The starting design was a helical minibinder of 71 residues that laid its first two helices against a helical face of the target, a STAS/SEC14 domain-containing protein from Pontibacter. All structures and outcomes here were computed, not measured.

Target: MILYENGFIRLEYDASTDLLYVDGPDVQEYALLRVYEASNIIVGAIGKYNIKRLLIDSSETIVDISHEDYKVVMNQFTRDLMKTSLQKVVRVATSDAARESGVEKYVKQVSQSAKPSLAFQNFTSRAAAIAWLRAE

Starting design: NRRIRSRLFRLLVRVKQQFPEVHHSDRNIRIYEAIDEIPEGEAERLLDRLEAALENGDPEEADRVLDELDQ

Here is the predicted structure of the unmutated complex.
Amino acid sequence: MILYENGFIRLEYDASTDLLYVDGPDVQEYALLRVYEASNIIVGAIGKYNIKRLLIDSSETIVDISHEDYKVVMNQFTRDLMKTSLQKVVRVATSDAARESGVEKYVKQVSQSAKPSLAFQNFTSRAAAIAWLRAE
Amino acid sequence: NRRIRSRLFRLLVRVKQQFPEVHHSDRNIRIYEAIDEIPEGEAERLLDRLEAALENGDPEEADRVLDELDQ
Repeated sequence: MILYENGFIRLEYDASTDLLYVDGPDVQEYALLRVYEASNIIVGAIGKYNIKRLLIDSSETIVDISHEDYKVVMNQFTRDLMKTSLQKVVRVATSDAARESGVEKYVKQVSQSAKPSLAFQNFTSRAAAIAWLRAE
Repeated sequence: NRRIRSRLFRLLVRVKQQFPEVHHSDRNIRIYEAIDEIPEGEAERLLDRLEAALENGDPEEADRVLDELDQ
């Protein structure tokens, strides 16, 4: 079921697995507000449908998290997710090591700040990410 | 206009943090996509009013300013 779609994000919910699929937008300086509001739409959908499992597919997106404003967005997104019914979140990352170095540091910081009840993992394979999300 | 977009972004984040009832994603996206169509001086005056509303704890003024920006 498509919960939201526009020119830069698409949210698809599978109620049978309680899994929200998000095809994420490019995360670049000029698109930062769109990324911020996309995060708000995602949090809203999770709250509305009491969603427990989130997959964000960033495998084909450009991500630059060295920008301080991007860190503000991601910190707020993390705090908002921790207030929902969400139990597991996974990001499917690009395999390009140069693009991922800043993301890796941020993922470690988020893992330290997350409550035990919200499990976070990063994968480079969508299939591996889905398998992890479905695992009890 | 890049400076104005960056300032708009930071103020909108503060609005959601301080006045969550005033936060509307669709309005914010419309404002952001159209901000370059507003004369730079007018945009700055509206952002000054928004910042003052945040500093004064005035969600109704913040909502009015955002509606004006959405015009």

On the binder's first helix, Phe9 sat among target Leu32, Leu33, Tyr36 and Val73, with binder Leu12 and Val13 alongside. Binder Arg2 and Lys16 flanked this hydrophobic patch with salt bridges. The connecting loop and second helix offered hydrogen bonds to target Glu37, while binder Tyr32 and Glu33 reached target Tyr30 and Arg34. Each round applied changes to the binder, starting from the best design so far, and was judged against that design.

Round 1 combined p.Phe9Tyr, p.Asn28Met and p.Tyr32Leu. Binder Phe9 had occupied the hydrophobic patch, Asn28 had hydrogen-bonded to target Glu37, and Tyr32 to the backbone of target Tyr30. The variant was a far poorer predicted binder and could not be placed reliably. Adding a hydroxyl to a greasy site while removing hydrogen bonds elsewhere may have been costly.

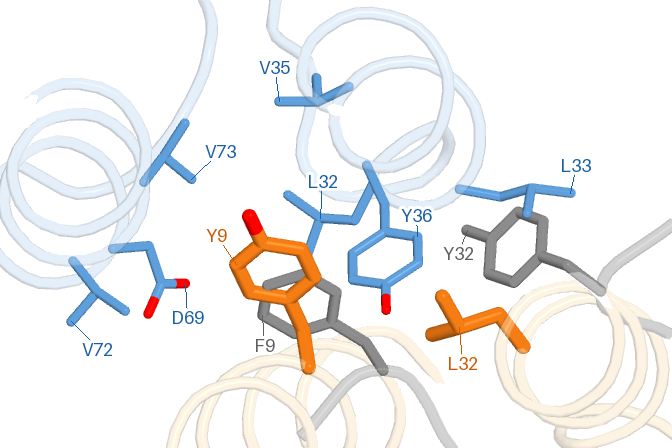
Binder p.Phe9Tyr and p.Tyr32Leu, with old side chains gray and new ones orange, beside target Leu32, Leu33, Tyr36 and Val73 in blue. Here and below, any dashes link polar atoms that lie close in one sampled model; only those that persist from model to model count as bonds in the text.

Round 2 paired p.Phe9Gln, in the same patch, with p.Gln17Leu, where the glutamine had only grazed target Gln76 and Arg79. Predicted affinity was much lower, and the binding mode was uncertain. A polar amide was probably a poor substitute for a ring among the target's leucines.

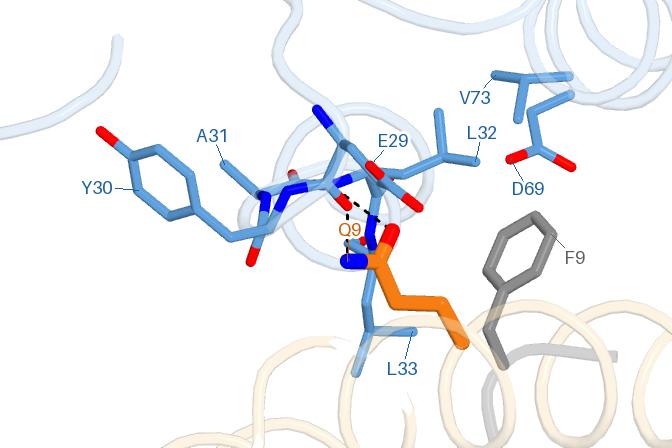
Binder p.Phe9Gln near target Leu32, Leu33, Asp69 and Val73.

Round 3 made p.Arg2Ala and p.Gln17Phe at opposite ends of the first helix. Binder Arg2 had formed a salt bridge with target Glu29, while Gln17 lay at the rim. The design came out behind in the prediction, without a dependable pose. Either the missing charge or the added bulk could have contributed.

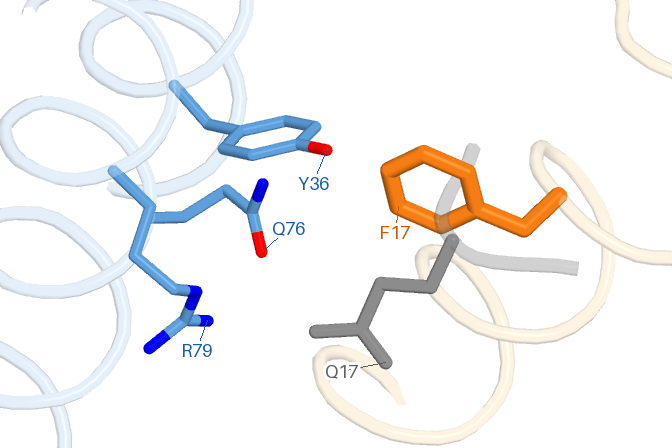
Binder p.Gln17Phe beside target Tyr36, Gln76 and Arg79.

Round 4 tried p.Lys16Val and p.Glu33Phe. The lysine had rested on target Asn40 and paired with target Asp80, and the glutamate had paired with target Arg34. The variant underperformed heavily in silico and found no clear placement, plausibly because hydrophobic side chains could not replace either salt bridge.

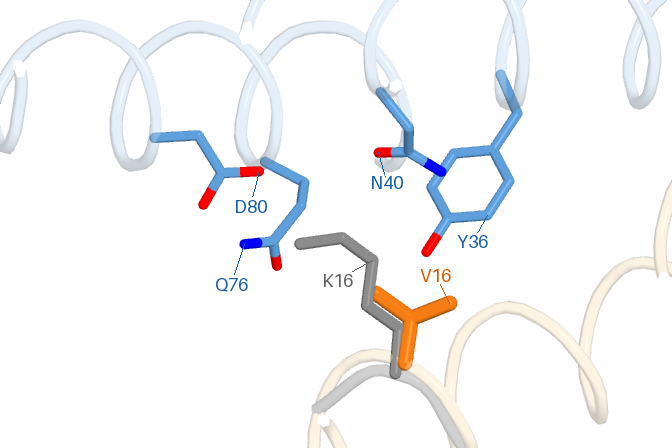
Binder p.Lys16Val, overlaid on the earlier pose, with target Tyr36, Asn40 and Asp80.

Round 5 introduced p.Arg2Asn and p.Ser25Leu. Binder Arg2 had paired with target Glu29, and Ser25, early in the second helix, had hydrogen-bonded to target Glu37 and touched target Ile41. The design was predicted to bind worse. Its pose was unresolved, but asparagine lacked arginine's charge and reach, and leucine may have been too large for the serine's place.

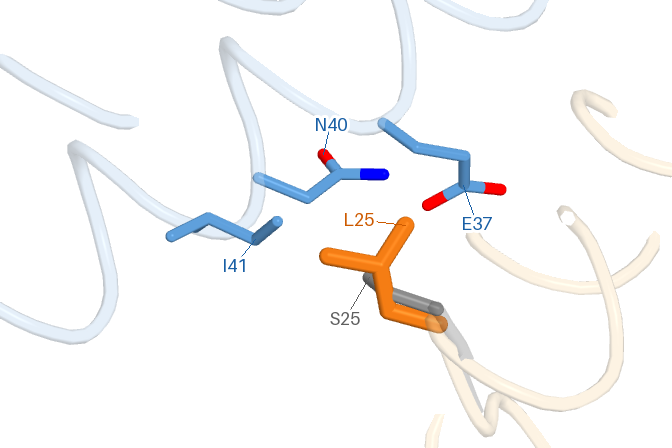
Binder p.Ser25Leu, overlaid on the earlier pose, with target Glu37, Asn40 and Ile41.

Round 6 exchanged aromatics through p.Phe9Trp and p.Tyr32Phe. Both old rings had touched target Leu33, and the tyrosine had also bonded to the target backbone. The variant came out far behind in the prediction, with no trustworthy pose. The larger indole, the missing hydroxyl or both might have been responsible.

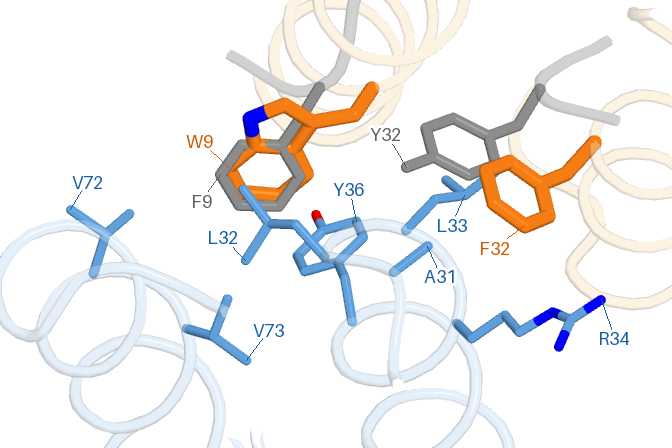
Binder p.Phe9Trp and p.Tyr32Phe around target Leu32, Leu33, Tyr36 and Val73.

Round 7 brought p.Lys16Arg and p.Tyr32Arg. The lysine had met target Asn40 and Asp80, and the tyrosine target Tyr30 and Leu33. This was a better predicted binder, and both changes were carried forward. The arginines preserved those contacts, binder Arg16 added a hydrogen bond to target Asn40, and binder Leu8 now touched target Leu33. The broad guanidinium group at position 16 may have helped by serving neighbouring polar partners at once, though neither change was tested alone.

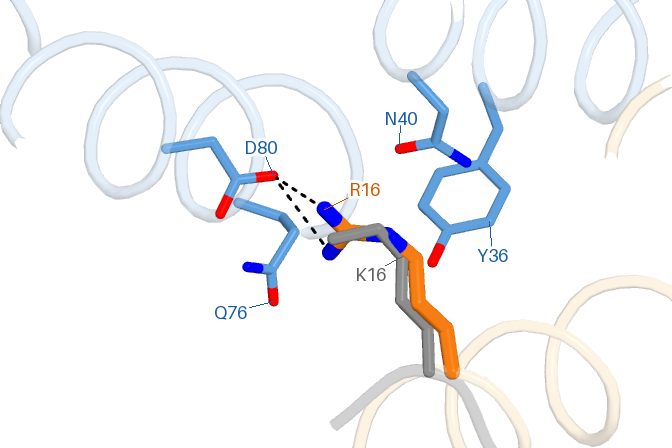
Binder p.Lys16Arg among target Tyr36, Asn40, Gln76 and Asp80.

Round 8 applied p.Phe9Met, p.Arg16Lys and p.Arg32Leu. Binder Phe9 by then also reached target Asp69 and Val72, while the arginines hydrogen-bonded to target Asn40 and Tyr30. Predicted affinity was far lower, and no reliable complex emerged. As in round 1, a leucine side chain at binder position 32 could not bond to the target backbone, which was one possible cause.

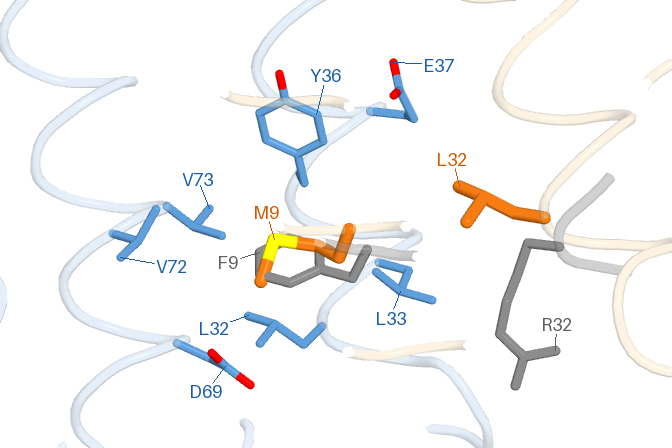
Binder p.Phe9Met and p.Arg32Leu with target Leu32, Leu33, Tyr36 and Val72.

Round 9 joined p.Ser25Pro to the reversion p.Arg32Tyr. The serine had bonded to target Glu37 and the arginine to the backbone of target Tyr30. Predicted affinity was about the same, and neither change was kept. Binder Pro25 and Tyr32 leaned on target Glu37 and Leu33, respectively, without those bonds. Binder Ile29 gained contact with target Arg34, while binder Arg2, Leu8 and His23 lost interactions. The hydrogen bonds from positions 25 and 32 seemed dispensable in this setting.

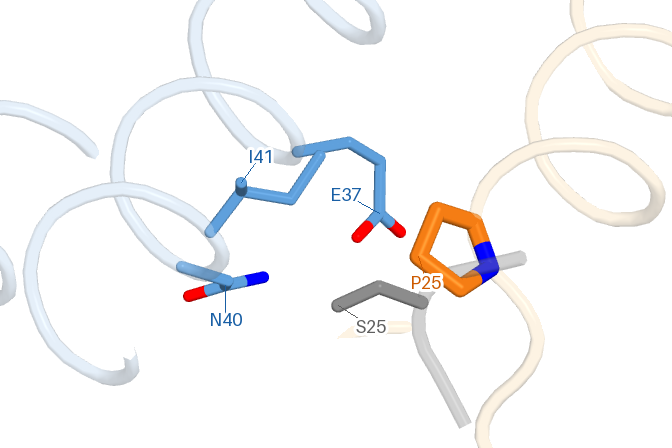
Binder p.Ser25Pro next to target Glu37, Asn40 and Ile41.

Round 10 enlarged side chains with p.Val13Ile and p.Asn28Phe. The valine had nestled against target Tyr36 and Val72, and the asparagine had bonded to target Glu37. The design was predicted to bind much worse. With no settled pose, crowding and the loss of a polar partner remained only possibilities.

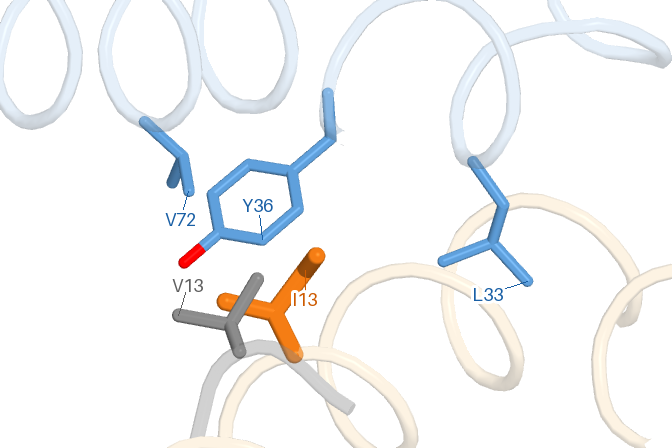
Binder p.Val13Ile near target Leu33, Tyr36 and Val72.

Round 11 comprised p.Arg2Met, p.Ile29Glu and p.Arg32Lys. Binder Arg2 had touched target Glu29, Ile29 had lain against target Phe8 and Glu37, and Arg32 had met target Tyr30 and Leu33. The variant was a much poorer predicted binder whose position stayed uncertain. A new carboxylate near target Glu37 could have been repelled.

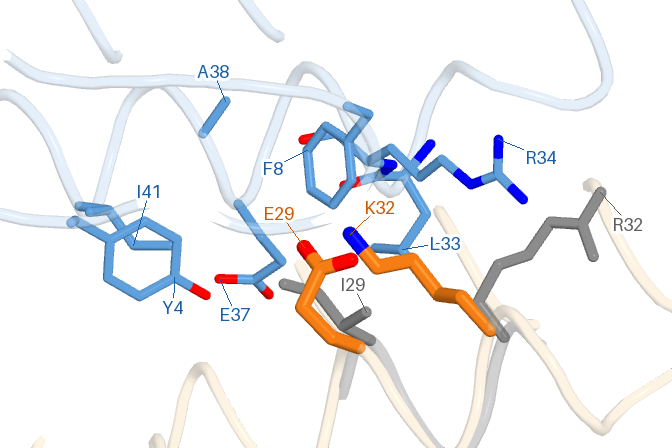
Binder p.Ile29Glu and p.Arg32Lys, overlaid on the earlier pose, with target Phe8, Leu33, Arg34 and Glu37.

Round 12 used p.Arg5Gln, p.Leu12Gln and p.Ile29Ser. The arginine had formed a salt bridge with target Glu29, the leucine had covered target Leu33, and the isoleucine target Phe8 and Glu37. The design underperformed by a wide margin in silico and lacked a convincing pose. Neutral polar groups probably gave up both charge pairing and hydrophobic burial.

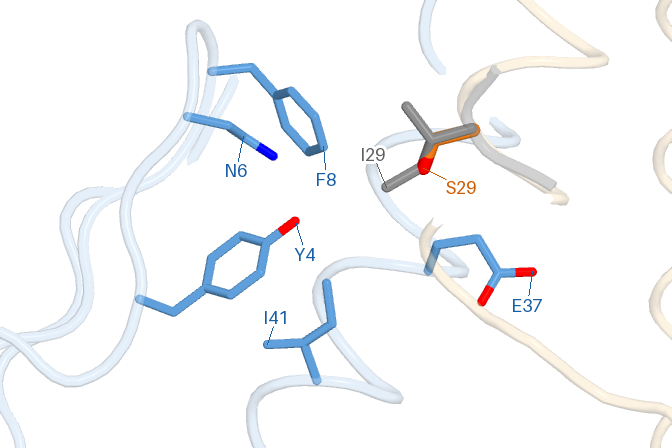
Binder p.Ile29Ser, overlaid on the earlier pose, with target Phe8, Glu37 and Ile41.

Round 13 tested p.Arg5Lys, p.Val13Ala and p.Glu33Asn. Binder Arg5 and Glu33 had paired with target Glu29 and Arg34, and binder Val13 had touched target Tyr36 and Val72. Predicted affinity was much lower. New contacts could not be assigned, but alanine may have left a gap, and asparagine offered target Arg34 no countercharge.

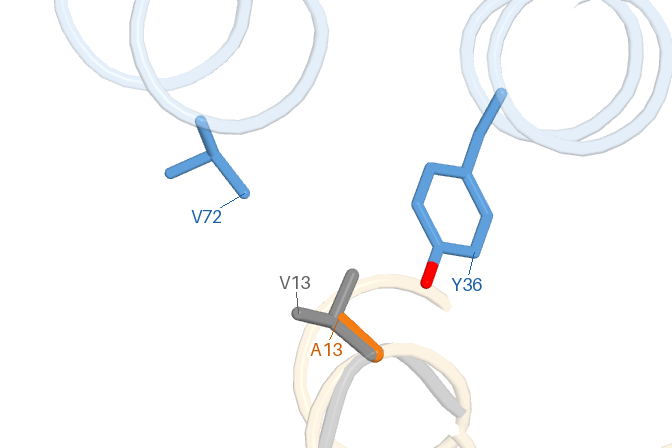
Binder p.Val13Ala, overlaid on the earlier pose, with target Tyr36 and Val72.

Round 14 made p.Val22Ser in the loop, p.Arg32Tyr in the second helix and p.Glu42Asp in the third. Only the arginine had held steady contacts, with target Tyr30 and Leu33. The variant came out ahead in the prediction and became the best design so far. Binder Tyr32 now bonded to the backbone of target Glu29 and lay across target Tyr30, Leu32 and Leu33, while the other new residues made no lasting contact. Binder Ser6 gained a hydrogen bond to target Asp69, and binder Leu8 left target Leu33. Binder Arg16 traded its bonds to target Asn40 and Asp80 for contact with target Tyr36 and a salt bridge to target Glu37. The ring's broader seat may have helped, but the same reversion had brought no gain in round 9, so the accompanying changes may have mattered too.

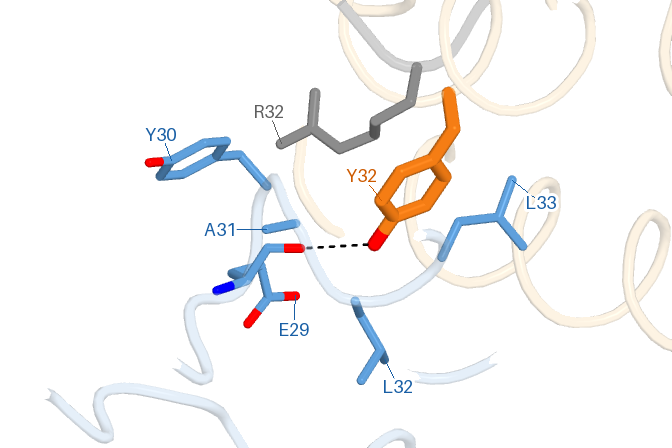
Binder p.Arg32Tyr, with the old binder overlaid on the new pose, beside target Glu29, Tyr30, Leu32 and Leu33.

Round 15 combined p.Arg10Phe, p.Leu12Met and p.Ile29Leu. The arginine had paired with target Asp69, the leucine had touched target Leu33, and the isoleucine target Leu33 and Arg34. The design was predicted to bind far worse. Binder Phe10 merely rested on target Asp69, Met12 stayed on target Leu33, and Leu29 kept only target Arg34. Binder Phe9 and Tyr32 also lost touch with target Val72 and Leu32, respectively. The lost salt bridge and thinner packing were likely causes.

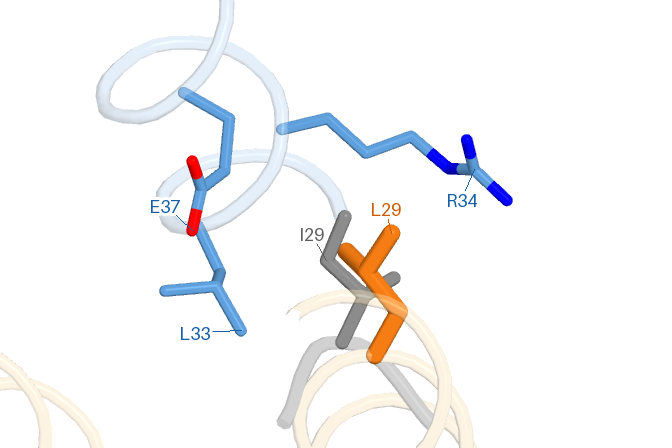
Binder p.Ile29Leu against target Leu33, Arg34 and Glu37.

Round 16 altered the first helix with p.Phe9Tyr, p.Val13Glu and p.Gln17Met. Binder Phe9 and Val13 had shared target Tyr36 in the hydrophobic patch, and Gln17 had hydrogen-bonded to target Gln76. The variant fell far behind in the prediction, with no credible placement. Burying a hydroxyl and a charge in that patch was probably unfavorable.

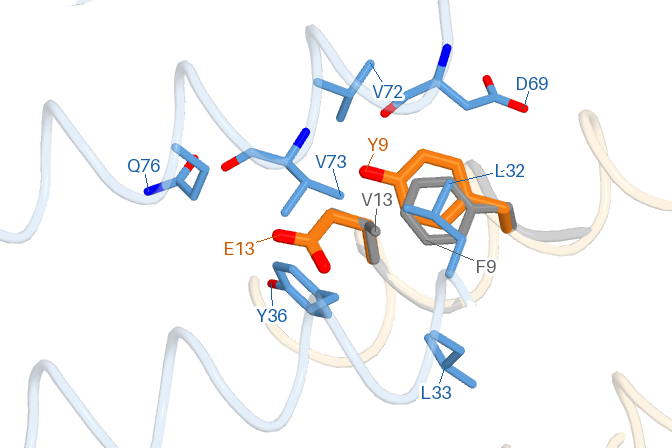
Binder p.Phe9Tyr and p.Val13Glu, overlaid on the earlier pose, with target Leu33, Tyr36, Val72 and Val73.

Round 17 tried p.His24Gln, p.Ser25Arg and p.Ile29Glu. The loop histidine had no regular partner, the serine had just brushed target Glu37, and the isoleucine had covered target Leu33 and Arg34. Predicted affinity was far lower. Binder Gln24 stayed free, Arg25 bonded to target Tyr4 and touched target Glu37, and binder Glu29 kept the packing and added a salt bridge to target Arg34. Although binder Glu33 lost its packing against that arginine, the contacts did not explain so large a drop.

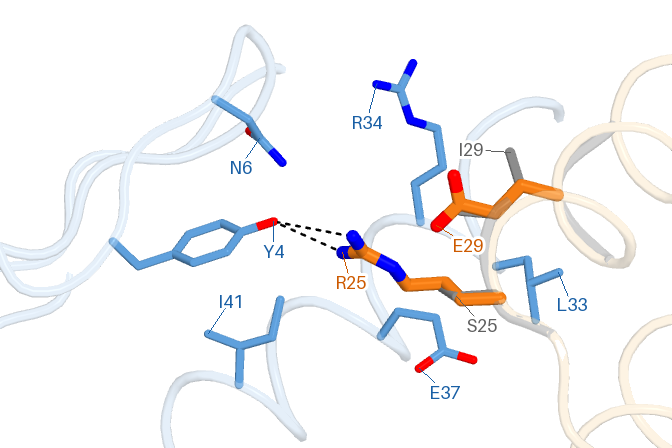
Binder p.Ile29Glu and p.Ser25Arg with target Tyr4, Leu33, Arg34 and Glu37.

Round 18 introduced p.Phe9Trp, p.Leu12Phe and p.Ser25Met. Binder Phe9 had spanned the hydrophobic patch, Leu12 had touched target Leu33, and Ser25 had skimmed target Glu37. The design underperformed in silico. Binder Trp9 met target Leu32, Asp69 and Val73 but gave up target Leu33, Tyr36 and Val72. Binder Phe12 stayed on target Leu33, Met25 lay on target Glu37 and Ile41, and binder Arg16 lost its salt bridge. The added bulk may have disturbed the fit.

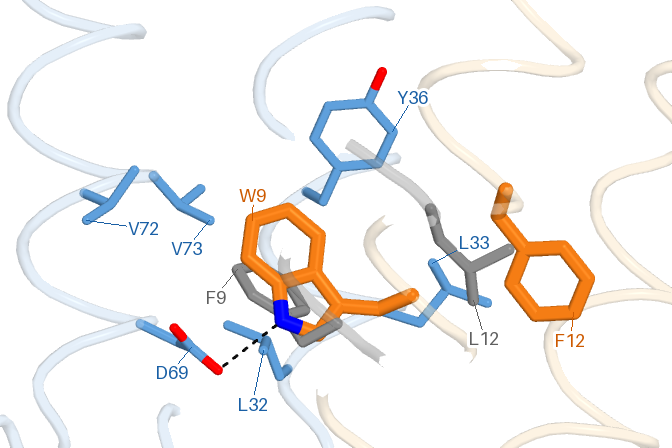
Binder p.Phe9Trp and p.Leu12Phe among target Leu32, Leu33, Tyr36, Asp69 and Val73.

Round 19 applied p.Phe9Leu, p.His24Asn and p.Ser25Ala. The phenylalanine had touched target Leu32, Leu33, Tyr36, Val72 and Val73, the histidine nothing consistently, and the serine target Glu37 only faintly. The variant outperformed the best design so far in silico, and its changes were kept. Binder Leu9 settled on target Asp69, Val72 and Val73, binder Ala25 rested on target Glu37, and binder Asn24 stayed free. Binder Arg10 gained packing with target Val72, as did binder Val13 and Gln17 with target Gln76. Binder Arg16 lost its salt bridge and Ile29 left target Leu33. Smaller side chains may have let the first helix sit closer to target Val72 and Gln76, though no single change could be credited.

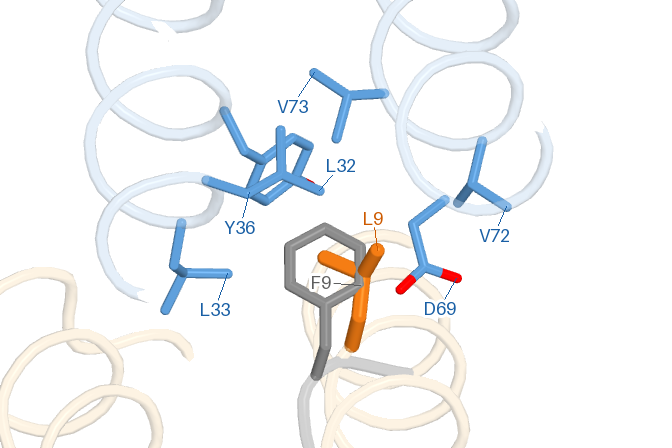
Binder p.Phe9Leu among target Leu32, Leu33, Tyr36, Asp69, Val72 and Val73.

The round 19 design was the best overall, a far better predicted binder than the start, with a confidently modelled interface. It carried p.Phe9Leu, p.Lys16Arg, p.Val22Ser, p.His24Asn, p.Ser25Ala and p.Glu42Asp, and its position 32 had returned to tyrosine.

Final design: NRRIRSRLLRLLVRVRQQFPESHNADRNIRIYEAIDEIPEGDAERLLDRLEAALENGDPEEADRVLDELDQ

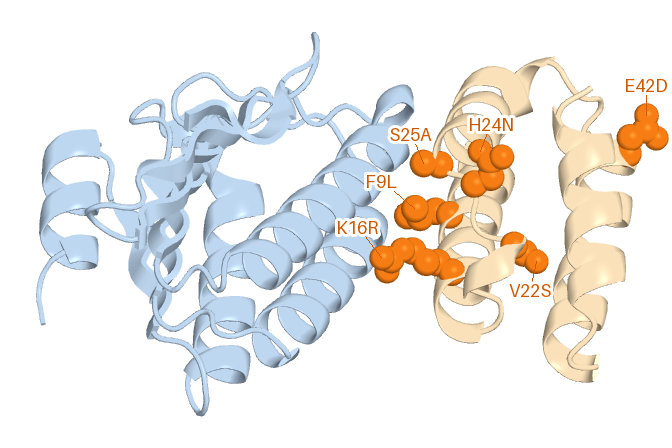
The whole final complex, with the target pale blue, the binder pale orange and side chains that differed from the start as orange spheres.

The predictions favored a binder with moderately sized hydrophobic residues along its first helix: Leu9 against target Val72 and Val73, Leu12 against target Leu33, and Val13 against target Tyr36. On the second helix they favored a small residue at position 25 beside target Glu37, isoleucine at 29, and a side chain at 32 able both to cover target Leu33 and to bond to the nearby backbone, as tyrosine and arginine did. Charged residues framed this core, with binder Arg10 paired to target Asp69, binder Glu33 to target Arg34, and binder Arg16 lying along target Tyr36 and Asn40.

Predicted binding was poorer in designs with larger or more polar residues, or methionine, at binder position 9, bulky ones at 25, any tested replacement at 12, 13, 28 or 29, or no charge at 2, 10 or 33. Because changes always came in groups, these were patterns across designs, and no position's effect was isolated. Overall, the predictions favored a compact hydrophobic fit bordered by complementary charges over extra bulk or added polarity in the core.